The surface this nanobody covers on its target, a guanylate kinase-like domain-containing protein from a Patescibacteria bacterium, is largely hydrophobic. Strands supply methionine, leucine and tryptophan side chains, bordered by loops and by helices bearing a few polar groups.

Target sequence: MRLLISLSGRTGTQKDEILCELQRLTGVTRFARGETTKSIRHSDVRNVSWSHTKAAYEAMKTRGSFLWSTRYAGNDYGMSIDSLEFALANGRDELVIGLTSIVPSVAEQLQEAAESMKGGPVWYMPFYVLSAHESLMRRRWSTGLLYKDRRTPERLFEEKSWYQEARNSPVCFQFVRNNVSPEHTARRILHRLGIQPLS

Starting nanobody: EVQLVESGGGLVQAGGSLRLSCAASGFTFSPAFFYWYRQAPGKEREWVAAINLLGRTQYADSVKGRFTISRDNSKNTVYLQMNSLKPEDTAVYYCNVQDAINVRDPRNYWGQGTQVTVSS

The two are predicted to dock like this:
């Protein structure tokens, strides 16, 4: 069986920490690492993304190396077919769990790419990690009123539509809160998937 | 005890149709994922089609557009409708349930298989 689990969510939802807990709790997972121009800091989780210079990223884009590429909050983000293939490389008769982080708008492209892979079926399992704000203000999100009352950085403003994009997505996102710890959230995700974690 | 029982195989002329069934029993809940595999004489077993609990389907390129997988969750039964059959479709067809309840010991259940023979 091959599963691809993606996490989406606004800055501050600890998606990368949750992905690392999923890897730890299953022991059999691989990252479909994103390609980015964002600098990797000491506190960042290295297994989730490859950081590139802007010139190197543009060279990859010009060569057509990306399944998708987007620009968000002054940085570029993309995914190569090679990264997806690495994460879902089939060992014999084993459970394969690929892990990735995406913006909600590319989830359909990711599902199509995963389902087009050779070597049998891939089941795509998209999750959206709710911010405390999104959990509290879900009904008012479509009006946009709360976003105009707060001066936010451009990247945070771009994130304001992501909850609705996930809600309206044909890939049927599952929604989770990270209100205790990344480990607790990872265990909740595995429970919803019917996967017993390593104790 | 988990059991998977395939039926509906037989001899058919090229261009004909068959419908395979797989009845699943002994599961506490409906299986999340059903698979069809086939094995021709002297060849490796190959994946044919898959369906999840929500009815989303996937197919091998060799059968896409000719075969349709479906399921009846009330009966824990999966079906394979095979149309426009070719001699190359001749194989033993196996029903499969893959269960990942324990990541250290994932469970993989197979039926006994049903023979499909397509004559030219």
């Amino acid at each position: 069986m091959r599963l691809l689990i993606s996490l989406s969510g606004r800055t501050g939802t600890q998606k990368d920490e949750i992905l690392c807990e999923l890897q730890r709790l299953t022991g059999v997972t691989r990252f479909a690492r994103g390609e980015t121009t964002k600098s990797i800091r000491h506190s960042d989780v290295r297994n989730v993304s490859w950081s590139h210079t802007k010139a190197a990223y543009e060279a990859m884009k010009t060569r057509g190396s990306f399944l998708w590429s987007t620009r968000y909050a002054g940085n570029d983000y993309g995914m190569s077919i090679d990264s997806l293939e690495f994460a879902l490389a089939n060992g014999r008769d084993e459970l394969v769990i690929g892990l990735t982080s995406i913006v909600p708008s590319v989830a359909e492209q990711l599902q199509e790419a995963a389902e087009s892979m050779k070597g049998g079926p891939v089941w795509y399992m998209p999750f959206y990690v709710l911010s405390a704000h999104e959990s509290l203000m879900r009904r008012r999100w479509s009006t946009g009123l709360l976003y105009k009352d707060r001066r936010t950085p451009e990247r945070l403003f771009e994130e304001k539509s992501w909850y609705q994009e996930a809600r309206n997505s044909p890939v049927c996102f599952q929604f989770v809160r990270n209100n205790v710890s990344p480990e607790h959230t990872a265990r909740r995700i595995l429970h919803r998937l019917g996967i017993q974690p390593l104790s | 005890e988990v059991q998977l029982v395939e039926s509906g195989g037989g001899l058919v002329q090229a261009g004909g149709s068959l419908r395979l069934s797989c009845a699943a029993s002994g599961f506490t809940f409906s299986p999340a994922f059903f698979y069809w595999y086939r094995q021709a004489p002297g060849k490796e077993r190959e994946w044919v089609a898959a369906i999840n609990l929500l009815g989303r389907t996937q197919y091998a390129d060799s059968v896409k557009g000719r075969f349709t997988i479906s399921r009846d969750n009330s009966k824990n039964t999966v079906y394979l409708q095979m149309n426009s059959l070719k001699p190359e479709d001749t194989a033993v067809y196996y029903c499969n349930v893959q269960d990942a309840i324990n990541v250290r010991d994932p469970r993989n259940y197979w039926g006994q298989g049903t023979q499909v023979t397509v004559s030219s």

All structures and effects on binding described here come from computer prediction, not from experiment. Numbering is sequential along each chain and follows no antibody scheme. Each round makes substitutions in the incumbent, the best binder so far.

Problem: Round 1 changes arginine 56 to glutamate in CDR2, with isoleucine 101 to alanine and valine 103 to leucine in CDR3. On the target, Arg56 bonds to Gln111 and Glu115, Ile101 pairs backbones with Gln196, and Val103 touches Thr26, Leu95 and Leu198. What happens?

Solution: Computed binding goes down sharply, and the starting design stays. No reliable pose emerges, and this round alone cannot apportion the blame.

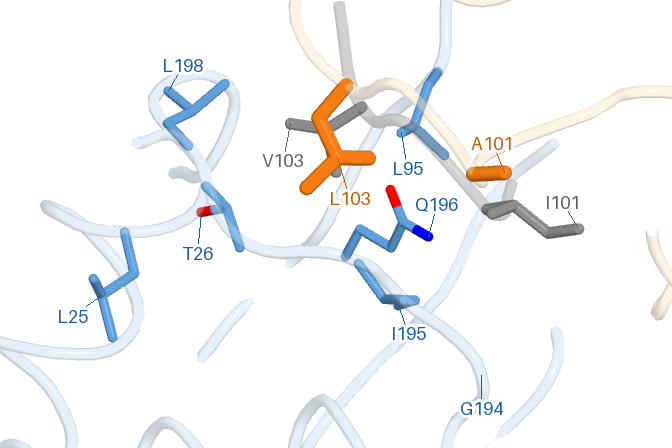
Valine 103 to leucine and isoleucine 101 to alanine, with old side chains gray, new ones orange, and target residues including Thr26, Leu95 and Gln196 blue. Each close-up shows one of several predicted models, with close polar atoms joined by dashes; a bond that most other predictions lack is treated as absent in the text.

Problem: Ala100 in CDR3 rests against target Leu95. How does alanine 100 to leucine fare in round 2?

Solution: It underperforms in silico and is dropped. The variant cannot be placed with confidence, so no contacts explain the loss.

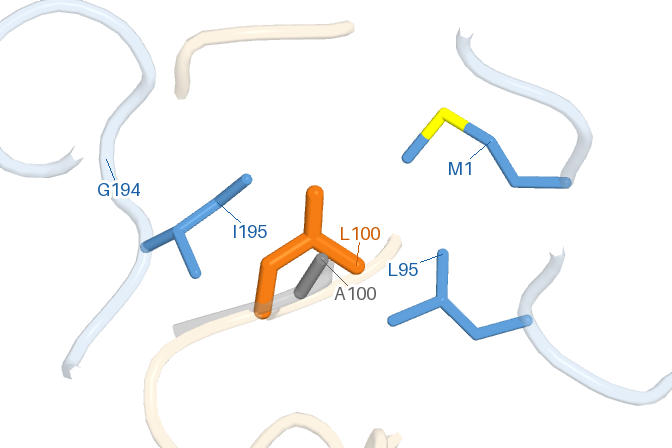
Alanine 100 to leucine beside target Met1, Leu95 and Ile195.

Problem: Round 3 tries arginine 56 to glutamate alone. What follows from replacing a side chain that hydrogen-bonds to target Gln111 and forms a salt bridge with Glu115?

Solution: The substitution is expected to reduce affinity greatly and is rejected. The pose is uncertain, but an attraction to target Glu115 probably becomes a repulsion. This could be enough to account for round 1.

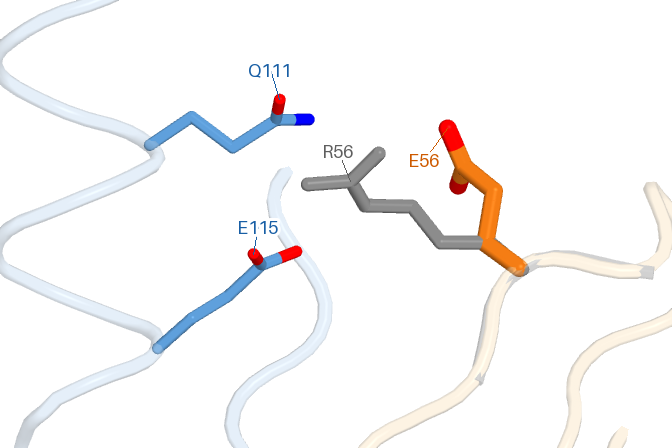
Arginine 56 to glutamate, overlaid on the earlier pose, with target Gln111 and Glu115.

Problem: Pro31 in CDR1 has no lasting contact with the target. What does proline 31 to isoleucine do in round 4?

Solution: Computed binding goes up, making this the incumbent. Ile31 meets target Gly194 and binder Leu53 reaches Leu193, while binder Trp47 and Gln58 leave Gly120 and Pro121, respectively. The added nonpolar surface, or release from proline's rigid backbone, may let the loops settle differently.

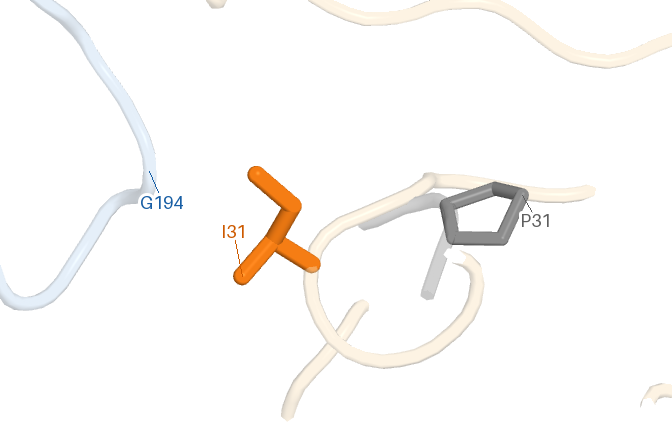
Proline 31 to isoleucine near target Gly194, with the old binder overlaid on the new pose.

Problem: Tyr35 in CDR1 lies against target Pro121 and hydrogen-bonds to Trp123. What comes of tyrosine 35 to aspartate in round 5?

Solution: The variant underperforms badly in silico and is discarded. Asp35 only grazes target Pro121, and among other shifts, binder Ala100 and Val103 lose target Leu95. Aspartate is probably too short for the hydrogen bond and poorly suited to these nonpolar surroundings.

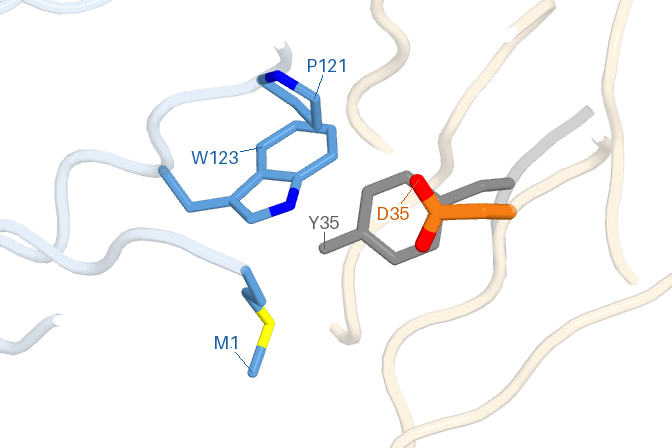
Tyrosine 35 to aspartate with target Met1, Pro121 and Trp123.

Problem: Round 6 changes alanine 50 to arginine in CDR2, where the alanine touches target Pro121 and Trp123. How does the design respond?

Solution: Computed binding goes down steeply, and the incumbent holds. There is no dependable pose, but a long, charged side chain plausibly cannot fit where a methyl group sits.

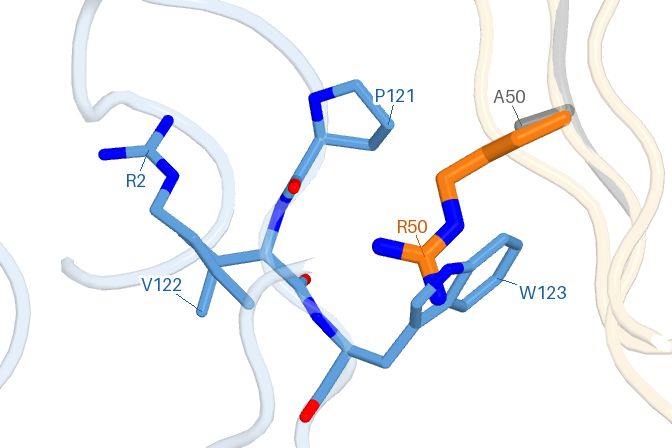
Alanine 50 to arginine, overlaid on the earlier pose, with target Arg2, Pro121 and Trp123.

Problem: Round 7 combines leucine 54 to phenylalanine, alanine 100 to leucine and valine 103 to leucine. Leu54 in CDR2 skims target Met125 and Gln174, Ala100 touches target Leu95, and Val103 touches target Thr26, Leu95 and Leu198. What is the net effect?

Solution: The trio outperforms the incumbent in silico and is carried forward. On the target, Phe54 settles against Met125, Gln174 and Leu193; Leu100 against Met1, Leu3, Leu95 and Ile195; and Leu103 against Thr26 and Ile195. Fuller hydrophobic coverage is the likely reason, though no single substitution can be credited. Leu100 alone underperforms in round 2, so context appears to matter.

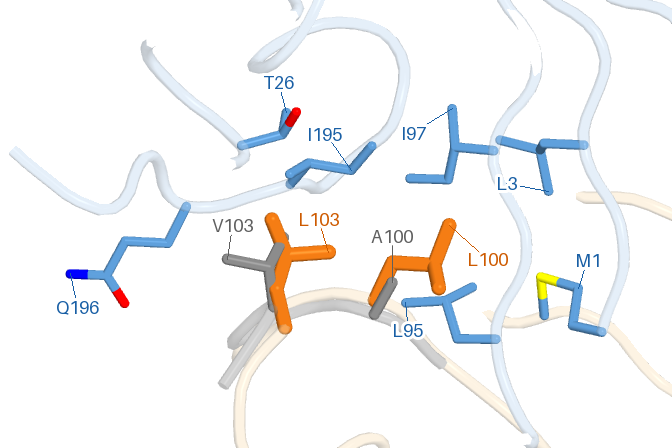
Valine 103 to leucine and alanine 100 to leucine among target Met1, Thr26, Leu95 and Ile195.

Problem: Binder Arg56 now leans on target Trp123 while still bonding to Gln111 and Glu115. What does arginine 56 to glutamate do in round 8?

Solution: It is expected to reduce affinity and is not kept. Glu56 merely brushes target Trp123, and binder Gln58 loses target Glu115. The missing polar bonds and like-charge repulsion are again plausible causes.

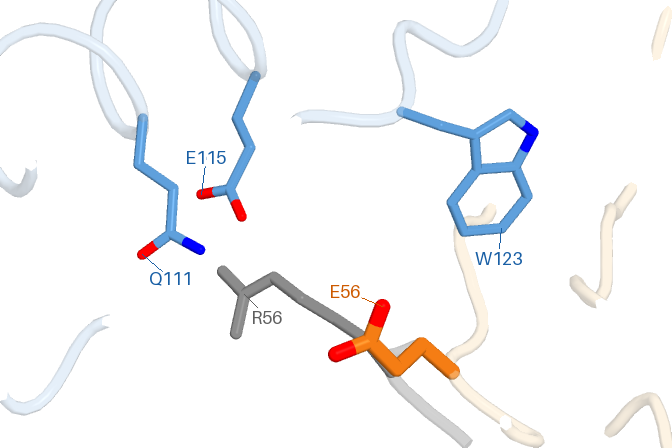
Arginine 56 to glutamate with target Gln111, Glu115 and Trp123.

Problem: Arg107 in CDR3 makes no consistent target contact. How does arginine 107 to leucine fare in round 9?

Solution: This substitution is expected to enhance affinity and joins the incumbent. Leu107 has no stable target partner either, so the contacts leave the gain unexplained.

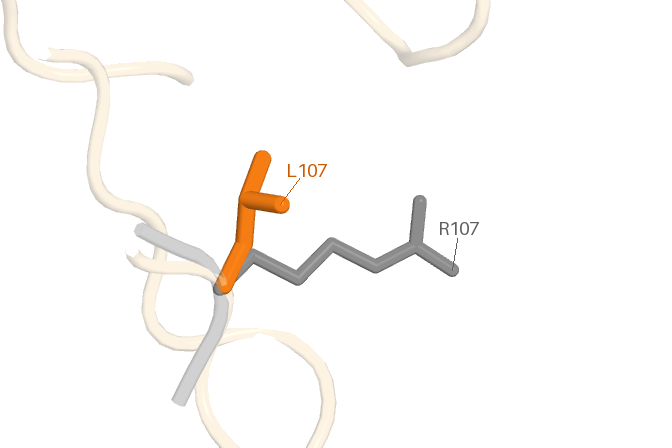
Arginine 107 to leucine, with no target residue near enough to draw.

Problem: Asp99 in CDR3 also lacks a regular partner on the target. What follows from aspartate 99 to serine in round 10?

Solution: Computed binding is essentially unchanged, and the incumbent stays. Ser99 likewise stands clear, which suggests that this charge matters little to the interface.

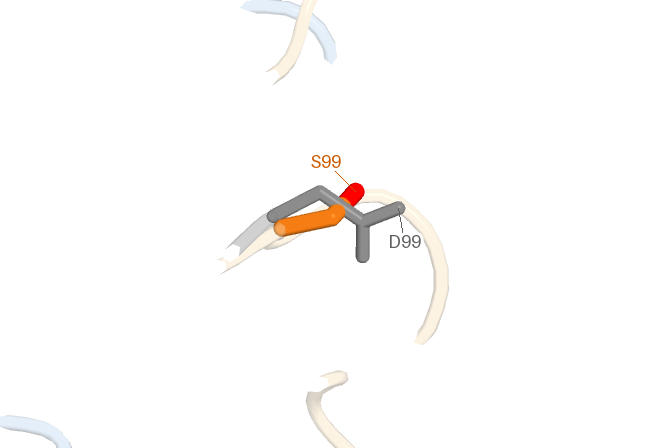
Aspartate 99 to serine, with no target residue within drawing distance.

Problem: Binder Leu103 touches target Thr26 and Ile195. What happens when round 11 returns leucine 103 to valine?

Solution: The two perform about equally in silico, so leucine remains. Val103 contacts target Thr26, Val28 and Leu95, apparently trading one set of nonpolar contacts for a comparable one.

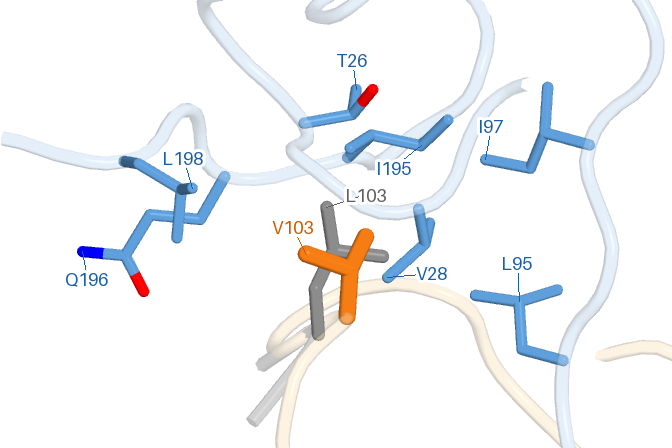
Leucine 103 to valine with target Thr26, Val28, Leu95 and Ile195.

Problem: Round 12 changes leucine 100 to glycine, removing a side chain that lies against target Met1, Leu95 and Ile195. What is the result?

Solution: Computed binding holds roughly level, and the incumbent is retained. Gly100 makes only glancing contacts, but binder Phe33, Leu103 and Pro106 pick up target Leu3, Leu198 and Glu94, respectively. These adjustments may make up for the missing side chain.

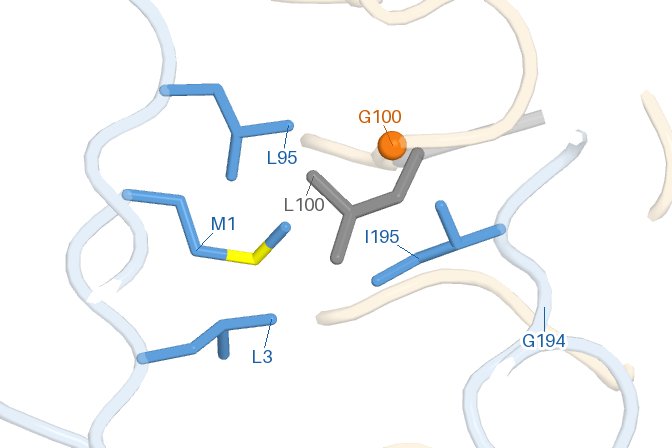
Leucine 100 to glycine with target Met1, Leu3, Leu95 and Ile195.

Problem: Round 13 brings isoleucine 31 to threonine, phenylalanine 54 to valine and leucine 103 to glutamate. On the target, Ile31 now just brushes Gly194, Phe54 covers Met125, Gln174 and Leu193, and Leu103 meets Thr26 and Ile195. How does the set fare?

Solution: It underperforms severely in silico and is set aside. No trustworthy pose results. Lost hydrophobic bulk and a charge beside a nonpolar patch could both contribute, but their effects cannot be separated.

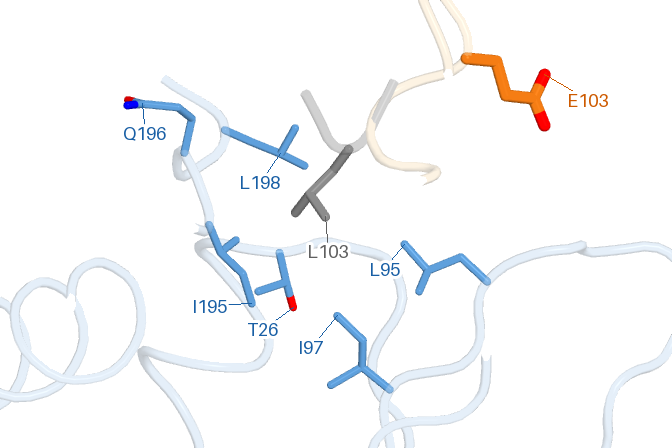
Leucine 103 to glutamate, overlaid on the earlier pose, with target Thr26, Leu95 and Ile195.

Problem: Binder Tyr35 still touches target Pro121 and hydrogen-bonds to Trp123. What does tyrosine 35 to isoleucine do in round 14?

Solution: Computed binding goes down, so tyrosine stays. Ile35 contacts both target residues but cannot form the hydrogen bond, and binder Gln98 loses its bond to the backbone of target Met1. Alongside the larger loss with aspartate, this suggests that nonpolar contact supplies only part of what tyrosine offers.

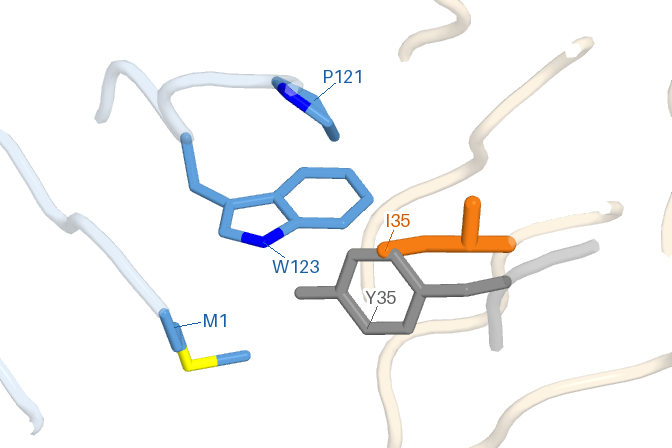
Tyrosine 35 to isoleucine with target Met1, Pro121 and Trp123.

Problem: Round 15 joins arginine 56 to glutamate, aspartate 99 to serine and isoleucine 101 to alanine. In this incumbent, Arg56 only skims target Gln111 and Trp123, Asp99 has no steady partner, and Ile101 pairs backbones with target Gln196. What happens?

Solution: Predicted affinity hardly moves, and the incumbent stands. Glu56 grazes target Trp123 and Cys172. Ala101 pairs backbones with target Gly194, while binder Leu100 takes over the bond to Gln196. The charge reversal may be tolerated because this incumbent already lacks the salt bridge, although the accompanying substitutions could also compensate.

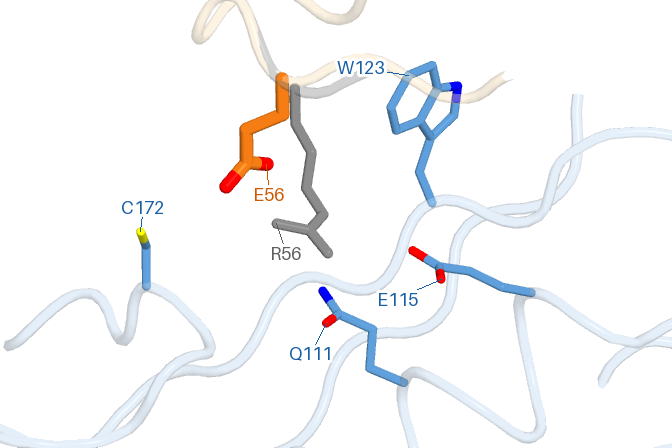
Arginine 56 to glutamate with target Gln111, Glu115, Trp123 and Cys172.

Problem: Starting from the same light contacts with target Gln111 and Trp123, how does arginine 56 to glutamine fare in round 16?

Solution: It roughly matches the incumbent in silico and is not adopted. Gln56 lightly touches target Trp123, Met125, Val171 and Cys172, consistent with a position that now contributes little.

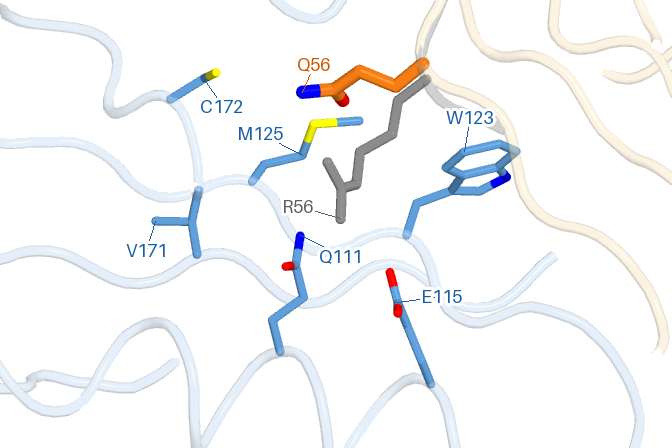
Arginine 56 to glutamine with target Gln111, Glu115, Trp123 and Met125.

The best design overall is the one from round 9, which far outperforms the start in silico and has a confidently predicted interface. It carries proline 31 to isoleucine, leucine 54 to phenylalanine, alanine 100 to leucine, valine 103 to leucine and arginine 107 to leucine.

Final nanobody: EVQLVESGGGLVQAGGSLRLSCAASGFTFSIAFFYWYRQAPGKEREWVAAINLFGRTQYADSVKGRFTISRDNSKNTVYLQMNSLKPEDTAVYYCNVQDLINLRDPLNYWGQGTQVTVSS

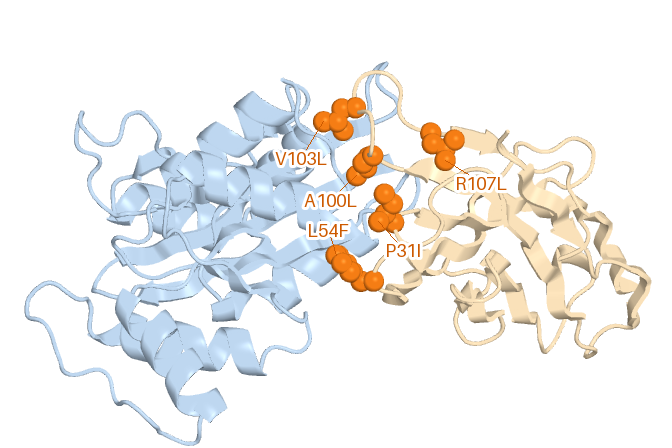
The whole final complex, with the target pale blue, the binder pale orange and side chains that differ from the start as orange spheres.

The predictions favor a binder that fits closely around target Pro121, Trp123 and Met1. Binder Tyr35 supplies both a ring and a hydrogen bond there, and small Ala50 is much preferred to arginine. Binder Phe33, Trp47 and Asn52 complete this patch, while Gln58 and Gln98 bond to the target backbone, though these five are untested.

Around that core, the predictions favor hydrophobic side chains: isoleucine at 31, phenylalanine at 54 facing target Met125 and Leu193 (tested only in combination), and leucine or valine at 103 beside target Thr26. Leucine at 107 helps for reasons the contacts do not reveal. In the final setting, position 100 accepts leucine or glycine, and CDR3 holds target Gln196 through its backbone.

The substitutions to avoid, by these predictions, are aspartate or isoleucine at 35, a bulky charged residue at 50, making the hydrophobic rim smaller and more polar all at once, and glutamate at 56 wherever that position pairs with target Glu115.